Scientist: The target is a DtxR family iron-dependent repressor from Natronococcus, possibly just one domain of it: MTTVAMEDYLKAIYHGQQETDGRVQTSAVAAHLGVSLPSVSAMFRRLEHRGLVEHQKYRGVTLTAEGQQIAVETVRHCLLLEAYLTKFLDHPDQAAHKEADQLEHHISEKFAEQIRDALDDQ

The starting design is a nanobody: QVQLQESGGGLVQPGGSLRLSCAASGSISSFDILGWYRQAPGKQRELVAAILSSGSTGYADSVKGRFTISRDNAKNTVYLQMNSLKPEDTAVYYCTADNWDQGIRYWGQGTQVTVSS

Predicted complex (target, then binder):
């Protein structure tokens, strides 16, 4: 079971990989999340112990297939929630993104697919 | 990787119109949502308009009735027609394209729109 904090880190690593050669440094994640370098290093070790990242001593970390799946799923939930809140619930656009970021960790894949279906039925 | 490039920004008087274009390096028909965001100085980036793959559209309350998002899949281009422009619309406008399966939102570099007398 992954925590909210783990999923936020996996998202940050996934984002960083899109801007690099696939390796993400501790400093980049620390800057992105606004947390200390020791906190990032500790979380990288926990993620590696769970098989979600591979530590590259002089090259940062990369996501494993499982780590990437969790990151992609979390971002997918956010994008679907944002679209739904904007389209169906008349949320202010800034609030829709903020709420989607909070809820992304807490919905099931079945619920996410129901959202996708509702958006497609328009 | 997909690259997005905005164009059509500029200086316009209040009440004027502009049409923004966003050219994609790949097929836009493969994305789940295409959108426009804007960021005014000192403010957070906000969604302005979105068009789903189904053709359904959504707009921020502040632009409803004045802005129209559209797309031309053959040209791989997304448009934002902006009418009745107000000084409050002054911002950098960014095009986006979302791939839900890959969990990614692509962003353009932005184009400046300035509404001033």

Numbering each chain sequentially, how does the nanobody sit?

Colleague: All the structures and binding outcomes here are computed, not measured. The nanobody lies against a largely helical surface. In CDR3, Trp100 contacts the target's Leu79, Leu80, Arg116 and Leu119, while Asp101 and Arg105 form salt bridges with the target's Arg116 and Glu82. Asp32 in CDR1 also pairs with Arg116. The framework joins in, with Tyr37 hydrogen-bonding to the target's Glu82 and Lys64 pairing with its Asp90.

Scientist: What does Leu52Phe do in CDR2, where the leucine rests against the target's Leu119?

Colleague: It is expected to help, and this mutant becomes the parent sequence. Phe52 lies against the target's Ala83 and Lys87 instead. Binder Ile33 also reaches Ala83, though Asp32 loses its salt bridge. The broad ring probably covers the alanine and the lysine's hydrocarbon stem well.

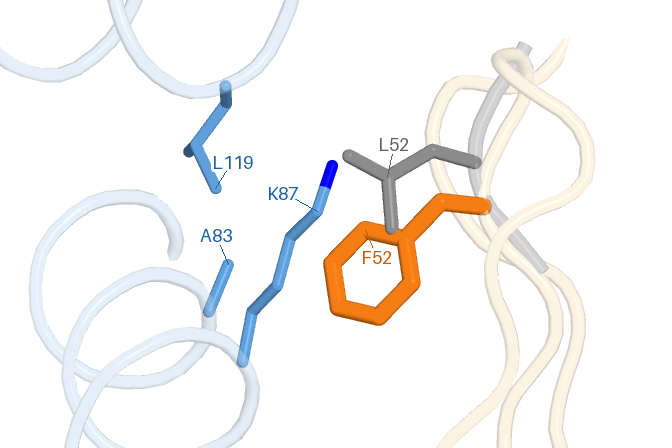
Leu52Phe near target Ala83, Lys87 and Leu119, with the old side chain gray, the new one orange and target residues blue. Here and below, any dashes link polar atoms that lie close in one sampled model; the discussion ignores those that don't recur across predictions.

Scientist: Take Phe52Asn+Ser54Arg+Arg105Tyr. Phe52 covers the target's Ala83 and Lys87, Ser54 grazes its Lys87 and Gln122, and Arg105 pairs with its Glu82.

Colleague: That mutant is expected to be a much weaker binder, and it has no reliable placement on the target. Losing both the ring's packing and the salt bridge could explain it, but the substitutions can't be separated here.

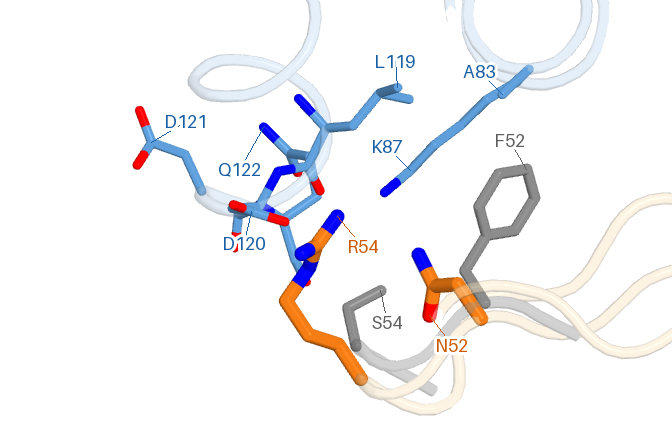
Phe52Asn and Ser54Arg, overlaid on the parent's pose, near target Ala83, Lys87, Leu119 and Gln122.

Scientist: And Ser54Gln+Ser56Leu+Asp98Ile? Both serines brush the target's Lys87, Ser54 also its Gln122, and Asp98 lightly touches its Leu79.

Colleague: Together they are predicted to diminish binding sharply, leaving the pose uncertain. Larger side chains may crowd these spots, though such faint original contacts explain little.

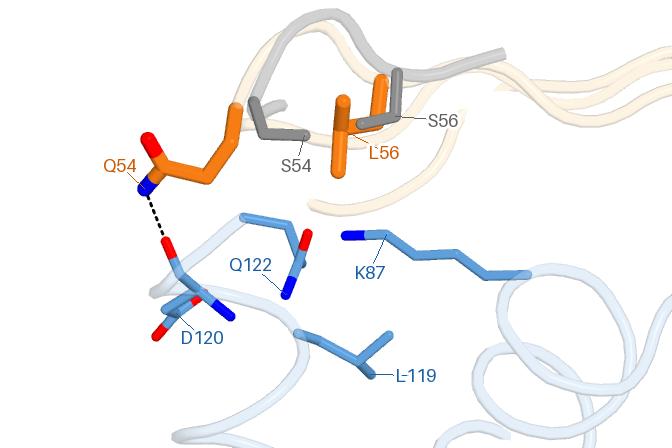
Ser54Gln and Ser56Leu near target Lys87, Leu119, Asp120 and Gln122.

Scientist: What about Gly58Lys in CDR2? The glycine has no consistent contact with the target.

Colleague: It is predicted to boost binding greatly and joins the parent sequence. Lys58 lies along the target's Thr86 and Lys87, hydrogen-bonds to the Lys87 backbone and forms a salt bridge with Asp90. A long, positively charged side chain seems well suited to reaching that acidic loop residue.

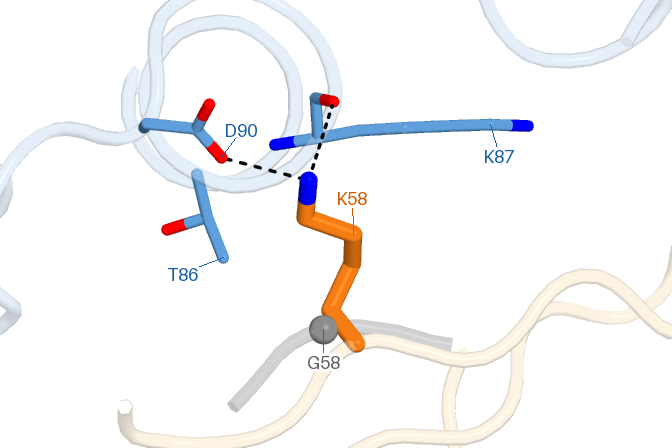
Gly58Lys near target Thr86, Lys87 and Asp90.

Scientist: How does Arg105Ser fare? The arginine leans on the target's Leu79 and pairs with its Glu82.

Colleague: It is expected to hurt badly, and no dependable pose emerges. Serine has neither the reach nor the charge, so it presumably gives up both interactions.

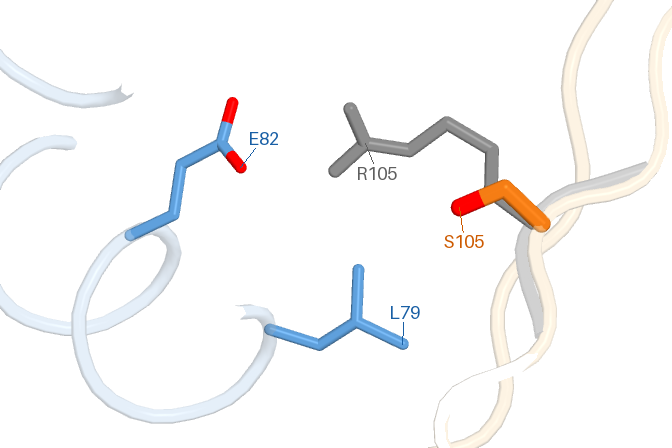
Arg105Ser, overlaid on the parent's pose, near target Leu79 and Glu82.

Scientist: Consider Gln102Tyr, where there is a backbone hydrogen bond to the target's Tyr14.

Colleague: The mutant is expected to be a far weaker binder. Yet that hydrogen bond survives, and binder Phe52 even gains contact with the target's Leu119. The contacts don't account for the decline.

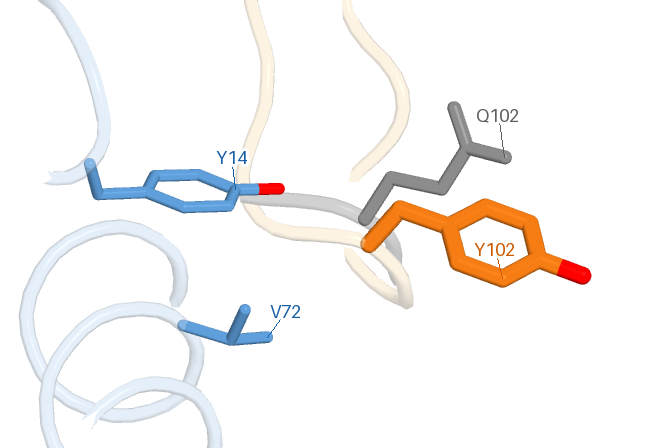
Gln102Tyr near target Tyr14 and Val72.

Scientist: What happens with Gly103Glu? This CDR3 glycine skims the target's Tyr14, Val72, Val75, Arg76 and Leu79.

Colleague: The substitution is predicted to diminish binding severely, and the nanobody can't be placed with confidence. The loop passes close to a mostly nonpolar surface here, probably leaving little room for a side chain.

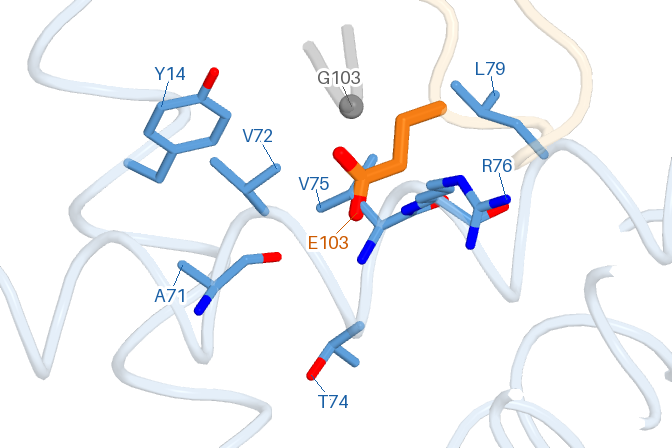
Gly103Glu, overlaid on the parent's pose, near target Tyr14, Val72, Val75, Arg76 and Leu79.

Scientist: And Gly103Ser, at that same spot?

Colleague: It too is expected to hurt greatly, with the pose unresolved. Serine is small and neutral, so charge alone can't be the issue. Either space is very tight or the loop needs a backbone shape that glycine adopts most easily.

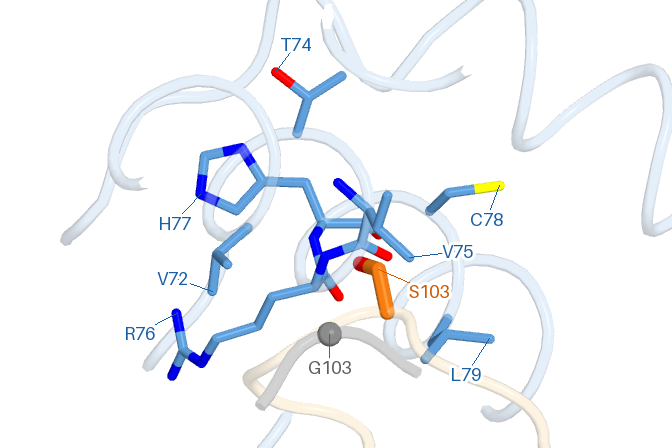
Gly103Ser, overlaid on the parent's pose, near target Val72, Val75, Arg76 and Leu79.

Scientist: What about Arg105Tyr by itself, replacing the arginine that meets the target's Leu79 and Glu82?

Colleague: That is expected to be a much weaker binder, again without a trustworthy pose. Neither a small side chain nor an aromatic one stands in for arginine, which suggests that the charge pairing with Glu82 matters.

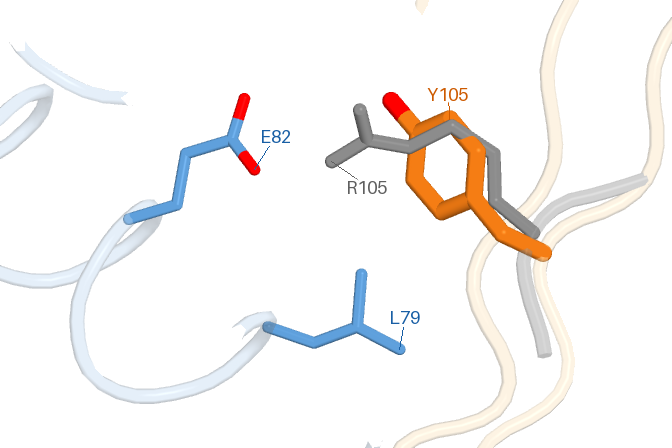
Arg105Tyr, overlaid on the parent's pose, near target Leu79 and Glu82.

Scientist: Now Ile33Lys+Phe52Gln+Gly103Tyr. Ile33 and Phe52 share the target's Ala83, Phe52 also meets its Lys87, and Gly103 skims the patch around its Val75.

Colleague: The combination is predicted to diminish binding heavily, and no convincing complex forms. Replacing the glycine might be enough, but polar side chains over Ala83 could add to the cost.

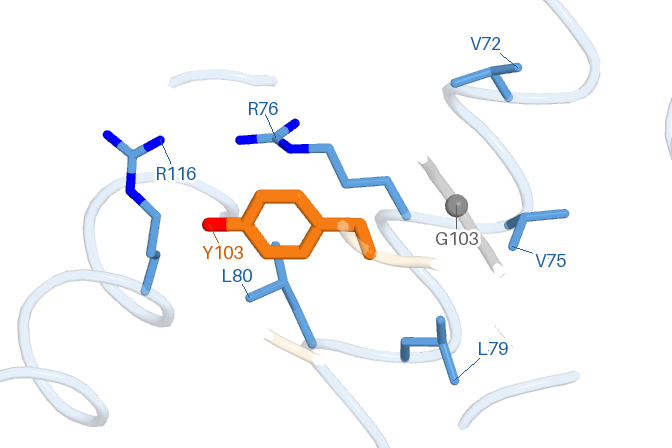
Gly103Tyr near target Val72, Val75, Arg76 and Leu79.

Scientist: How about Phe52Gly+Asn99Phe+Trp100Tyr? Phe52 sits on the target's Ala83 and Lys87, Asn99 grazes its Leu79, and Trp100 contacts its Leu79, Leu80, Arg116 and Leu119.

Colleague: These are expected to hurt considerably. Tyr100 keeps the tryptophan's partners and adds Ala83, Phe99 still only grazes Leu79, and Gly52 loses touch. Binder Ser56 reaches the target's Gln122, while Asp32 comes near the like-charged target Asp120. The missing ring at 52 is a plausible cause, though it isn't isolated.

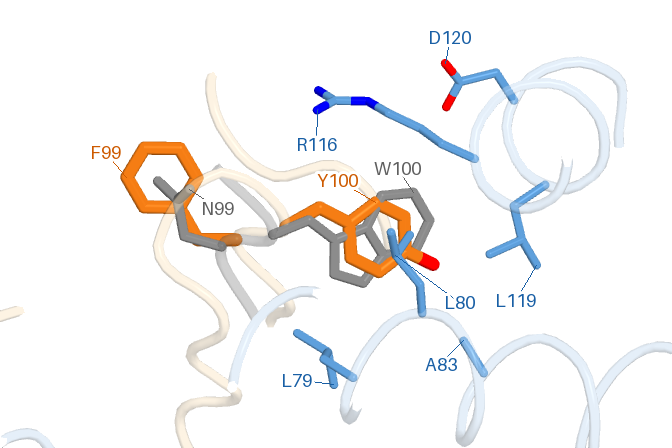
Trp100Tyr and Asn99Phe near target Leu79, Leu80, Ala83, Arg116 and Leu119.

Scientist: What does Asp101Val do, given the aspartate's salt bridge with the target's Arg116?

Colleague: It is expected to make a weaker binder. Val101 merely brushes the target's Val72, which is probably poor compensation for the lost charge pair.

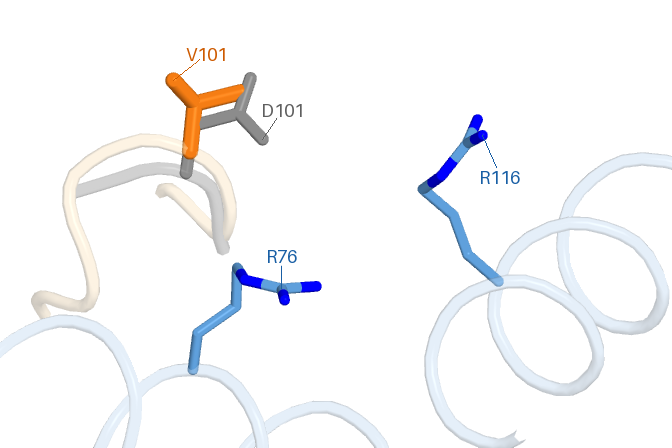
Asp101Val near target Arg76 and Arg116.

Scientist: Take Phe52Tyr+Ser53Lys+Ile104Tyr. Phe52 meets the target's Ala83 and Lys87, Ser53 has no regular partner, and Ile104 rests on the target's Gln18.

Colleague: This set is predicted to boost binding, so it becomes the parent sequence. Tyr104 spans the target's His15 and Gln18, Tyr52 keeps Lys87, and Lys53 makes no lasting contact. Binder Ser56 gains a hydrogen bond to the target's Lys87 as Lys58 lets go of that residue, and Asp32 sits near the target's Asp120. Wider coverage by Tyr104 may contribute, but the credit belongs to the set.

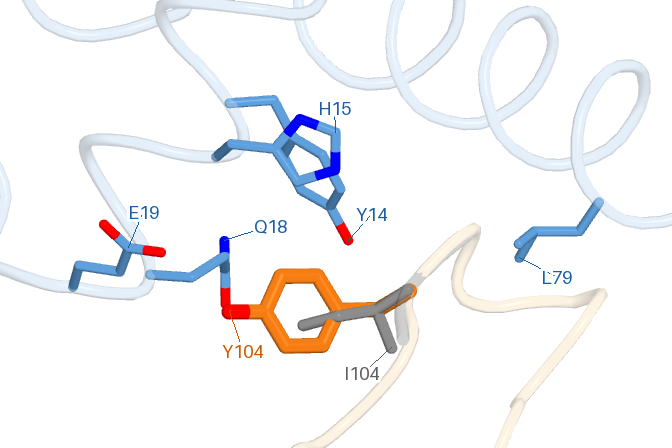
Ile104Tyr near target Tyr14, His15, Gln18 and Glu19.

Scientist: And Asp98Ser, where the aspartate makes only glancing contact with the target's Leu79?

Colleague: It is expected to hurt a great deal. Ser98 has no stable target contact. Binder Tyr37 gains a hydrogen bond to the target's Asp93, but Asp32 loses the Arg116 salt bridge it has in the current parent. Asp98 may help organize the binding loops, though the contacts don't establish that.

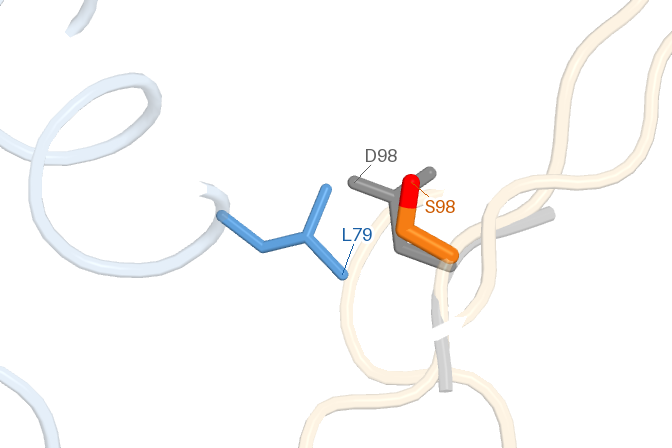
Asp98Ser near target Leu79.

Scientist: What of Trp100Met+Gln102Thr+Tyr104Ser? Trp100 covers the target's leucine patch and Arg116, Gln102 has the backbone bond to its Tyr14, and Tyr104 lies on its His15 and Gln18.

Colleague: The mutant is expected to be a weaker binder. The pose shifts, Met100 keeps only Leu79, and Thr102 and Ser104 disengage. Framework Leu47 also leaves the target's Asp93. The smaller side chains probably cover too little surface, though their individual shares are unknown.

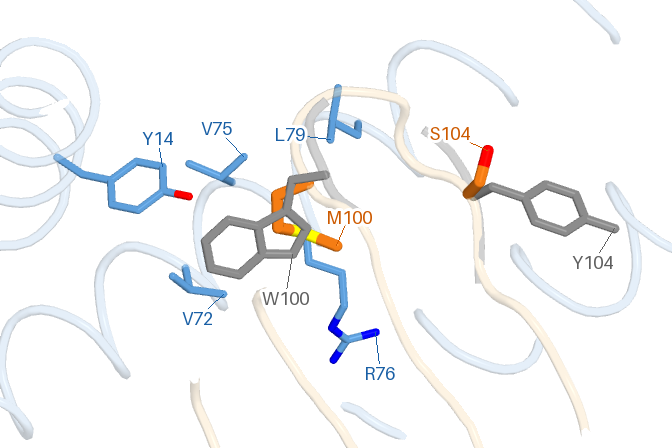
Trp100Met and Tyr104Ser, with the parent overlaid on the new pose, near target Tyr14, Val72, Val75, Arg76 and Leu79.

Scientist: Consider Asp32Glu+Gly103Phe+Tyr104Val. Asp32 pairs with the target's Arg116 near its Asp120, Gly103 skims the Val75 patch, and Tyr104 covers the target's His15 and Gln18.

Colleague: That is predicted to diminish binding drastically, with no reliable docking. Glutamate preserves the charge, so I suspect the ring at 103, perhaps compounded by the ring lost at 104.

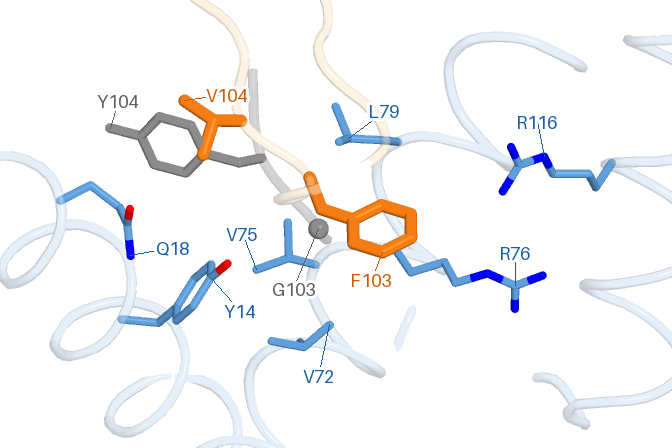
Gly103Phe and Tyr104Val near target Tyr14, Gln18, Val75 and Leu79.

Scientist: How does Asp32Asn+Ser56His+Gly103Arg do? Asp32 pairs with the target's Arg116, Ser56 hydrogen-bonds to its Lys87 and Gln122 backbone, and Gly103 lies by its Val75.

Colleague: It is expected to be a far weaker binder, and its placement is uncertain. Removing the charge at 32, enlarging 56 and filling 103 could each contribute.

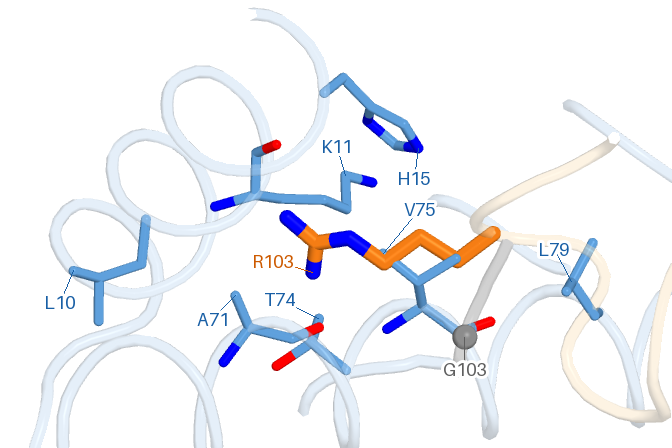
Gly103Arg, overlaid on the parent's pose, near target His15, Ala71, Val75 and Leu79.

Scientist: And Gly103Trp alone, beside the target's Tyr14, Val72, Val75, Arg76 and Leu79?

Colleague: It is expected to hurt severely, leaving no credible pose. Acidic, small polar and aromatic replacements all fare poorly on their own, which points to a need for glycine's compactness or flexibility.

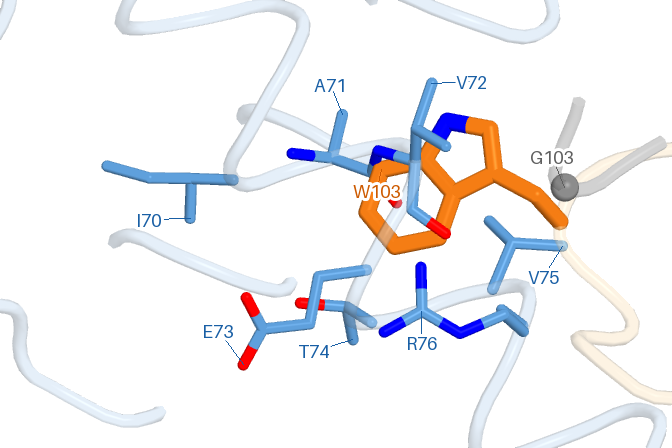
Gly103Trp, overlaid on the parent's pose, near target Ala71, Val72, Val75 and Arg76.

Scientist: Which design comes out best overall?

Colleague: The one carrying Leu52Tyr+Ser53Lys+Gly58Lys+Ile104Tyr relative to the start. It is expected to be a much stronger binder, and its interface is modelled with confidence: QVQLQESGGGLVQPGGSLRLSCAASGSISSFDILGWYRQAPGKQRELVAAIYKSGSTKYADSVKGRFTISRDNAKNTVYLQMNSLKPEDTAVYYCTADNWDQGYRYWGQGTQVTVSS

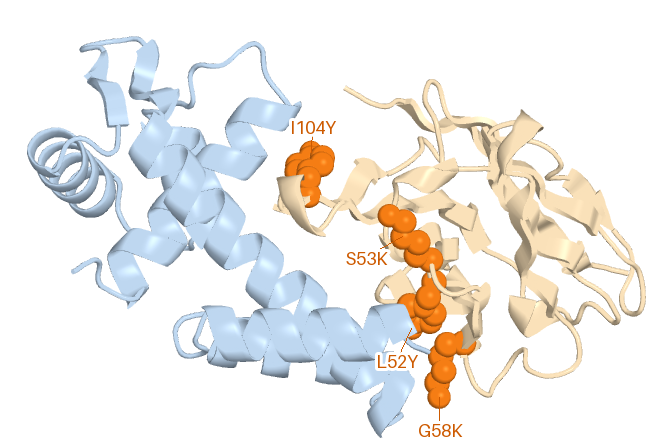
The whole final complex, with the target pale blue, the binder pale orange and side chains that differ from the start as orange spheres.

Scientist: So what does this target want from a binder?

Colleague: The predictions favor nonpolar packing surrounded by matched charges. Binder Trp100 covers the target's Leu79, Leu80 and Leu119, an aromatic at 52 lies against its Lys87, and Tyr104 spans its His15 and Gln18, although that tyrosine's benefit is never isolated. Positive side chains at binder positions 58 and 105 meet the target's Asp90 and Glu82, while aspartates at 32 and 101 meet its Arg116. Binder Ser54 and Ser56 supply hydrogen bonds around the target's Gln122, and framework residues 44, 45 and 47 rest by its Asp93 and Gln94.

The predictions also favor keeping the binder's Asp98, Gln102 and Gly103, however modest their contacts look. What to avoid is removing the charge at 101 or 105, stripping away the aromatic packing, or putting a side chain at 103.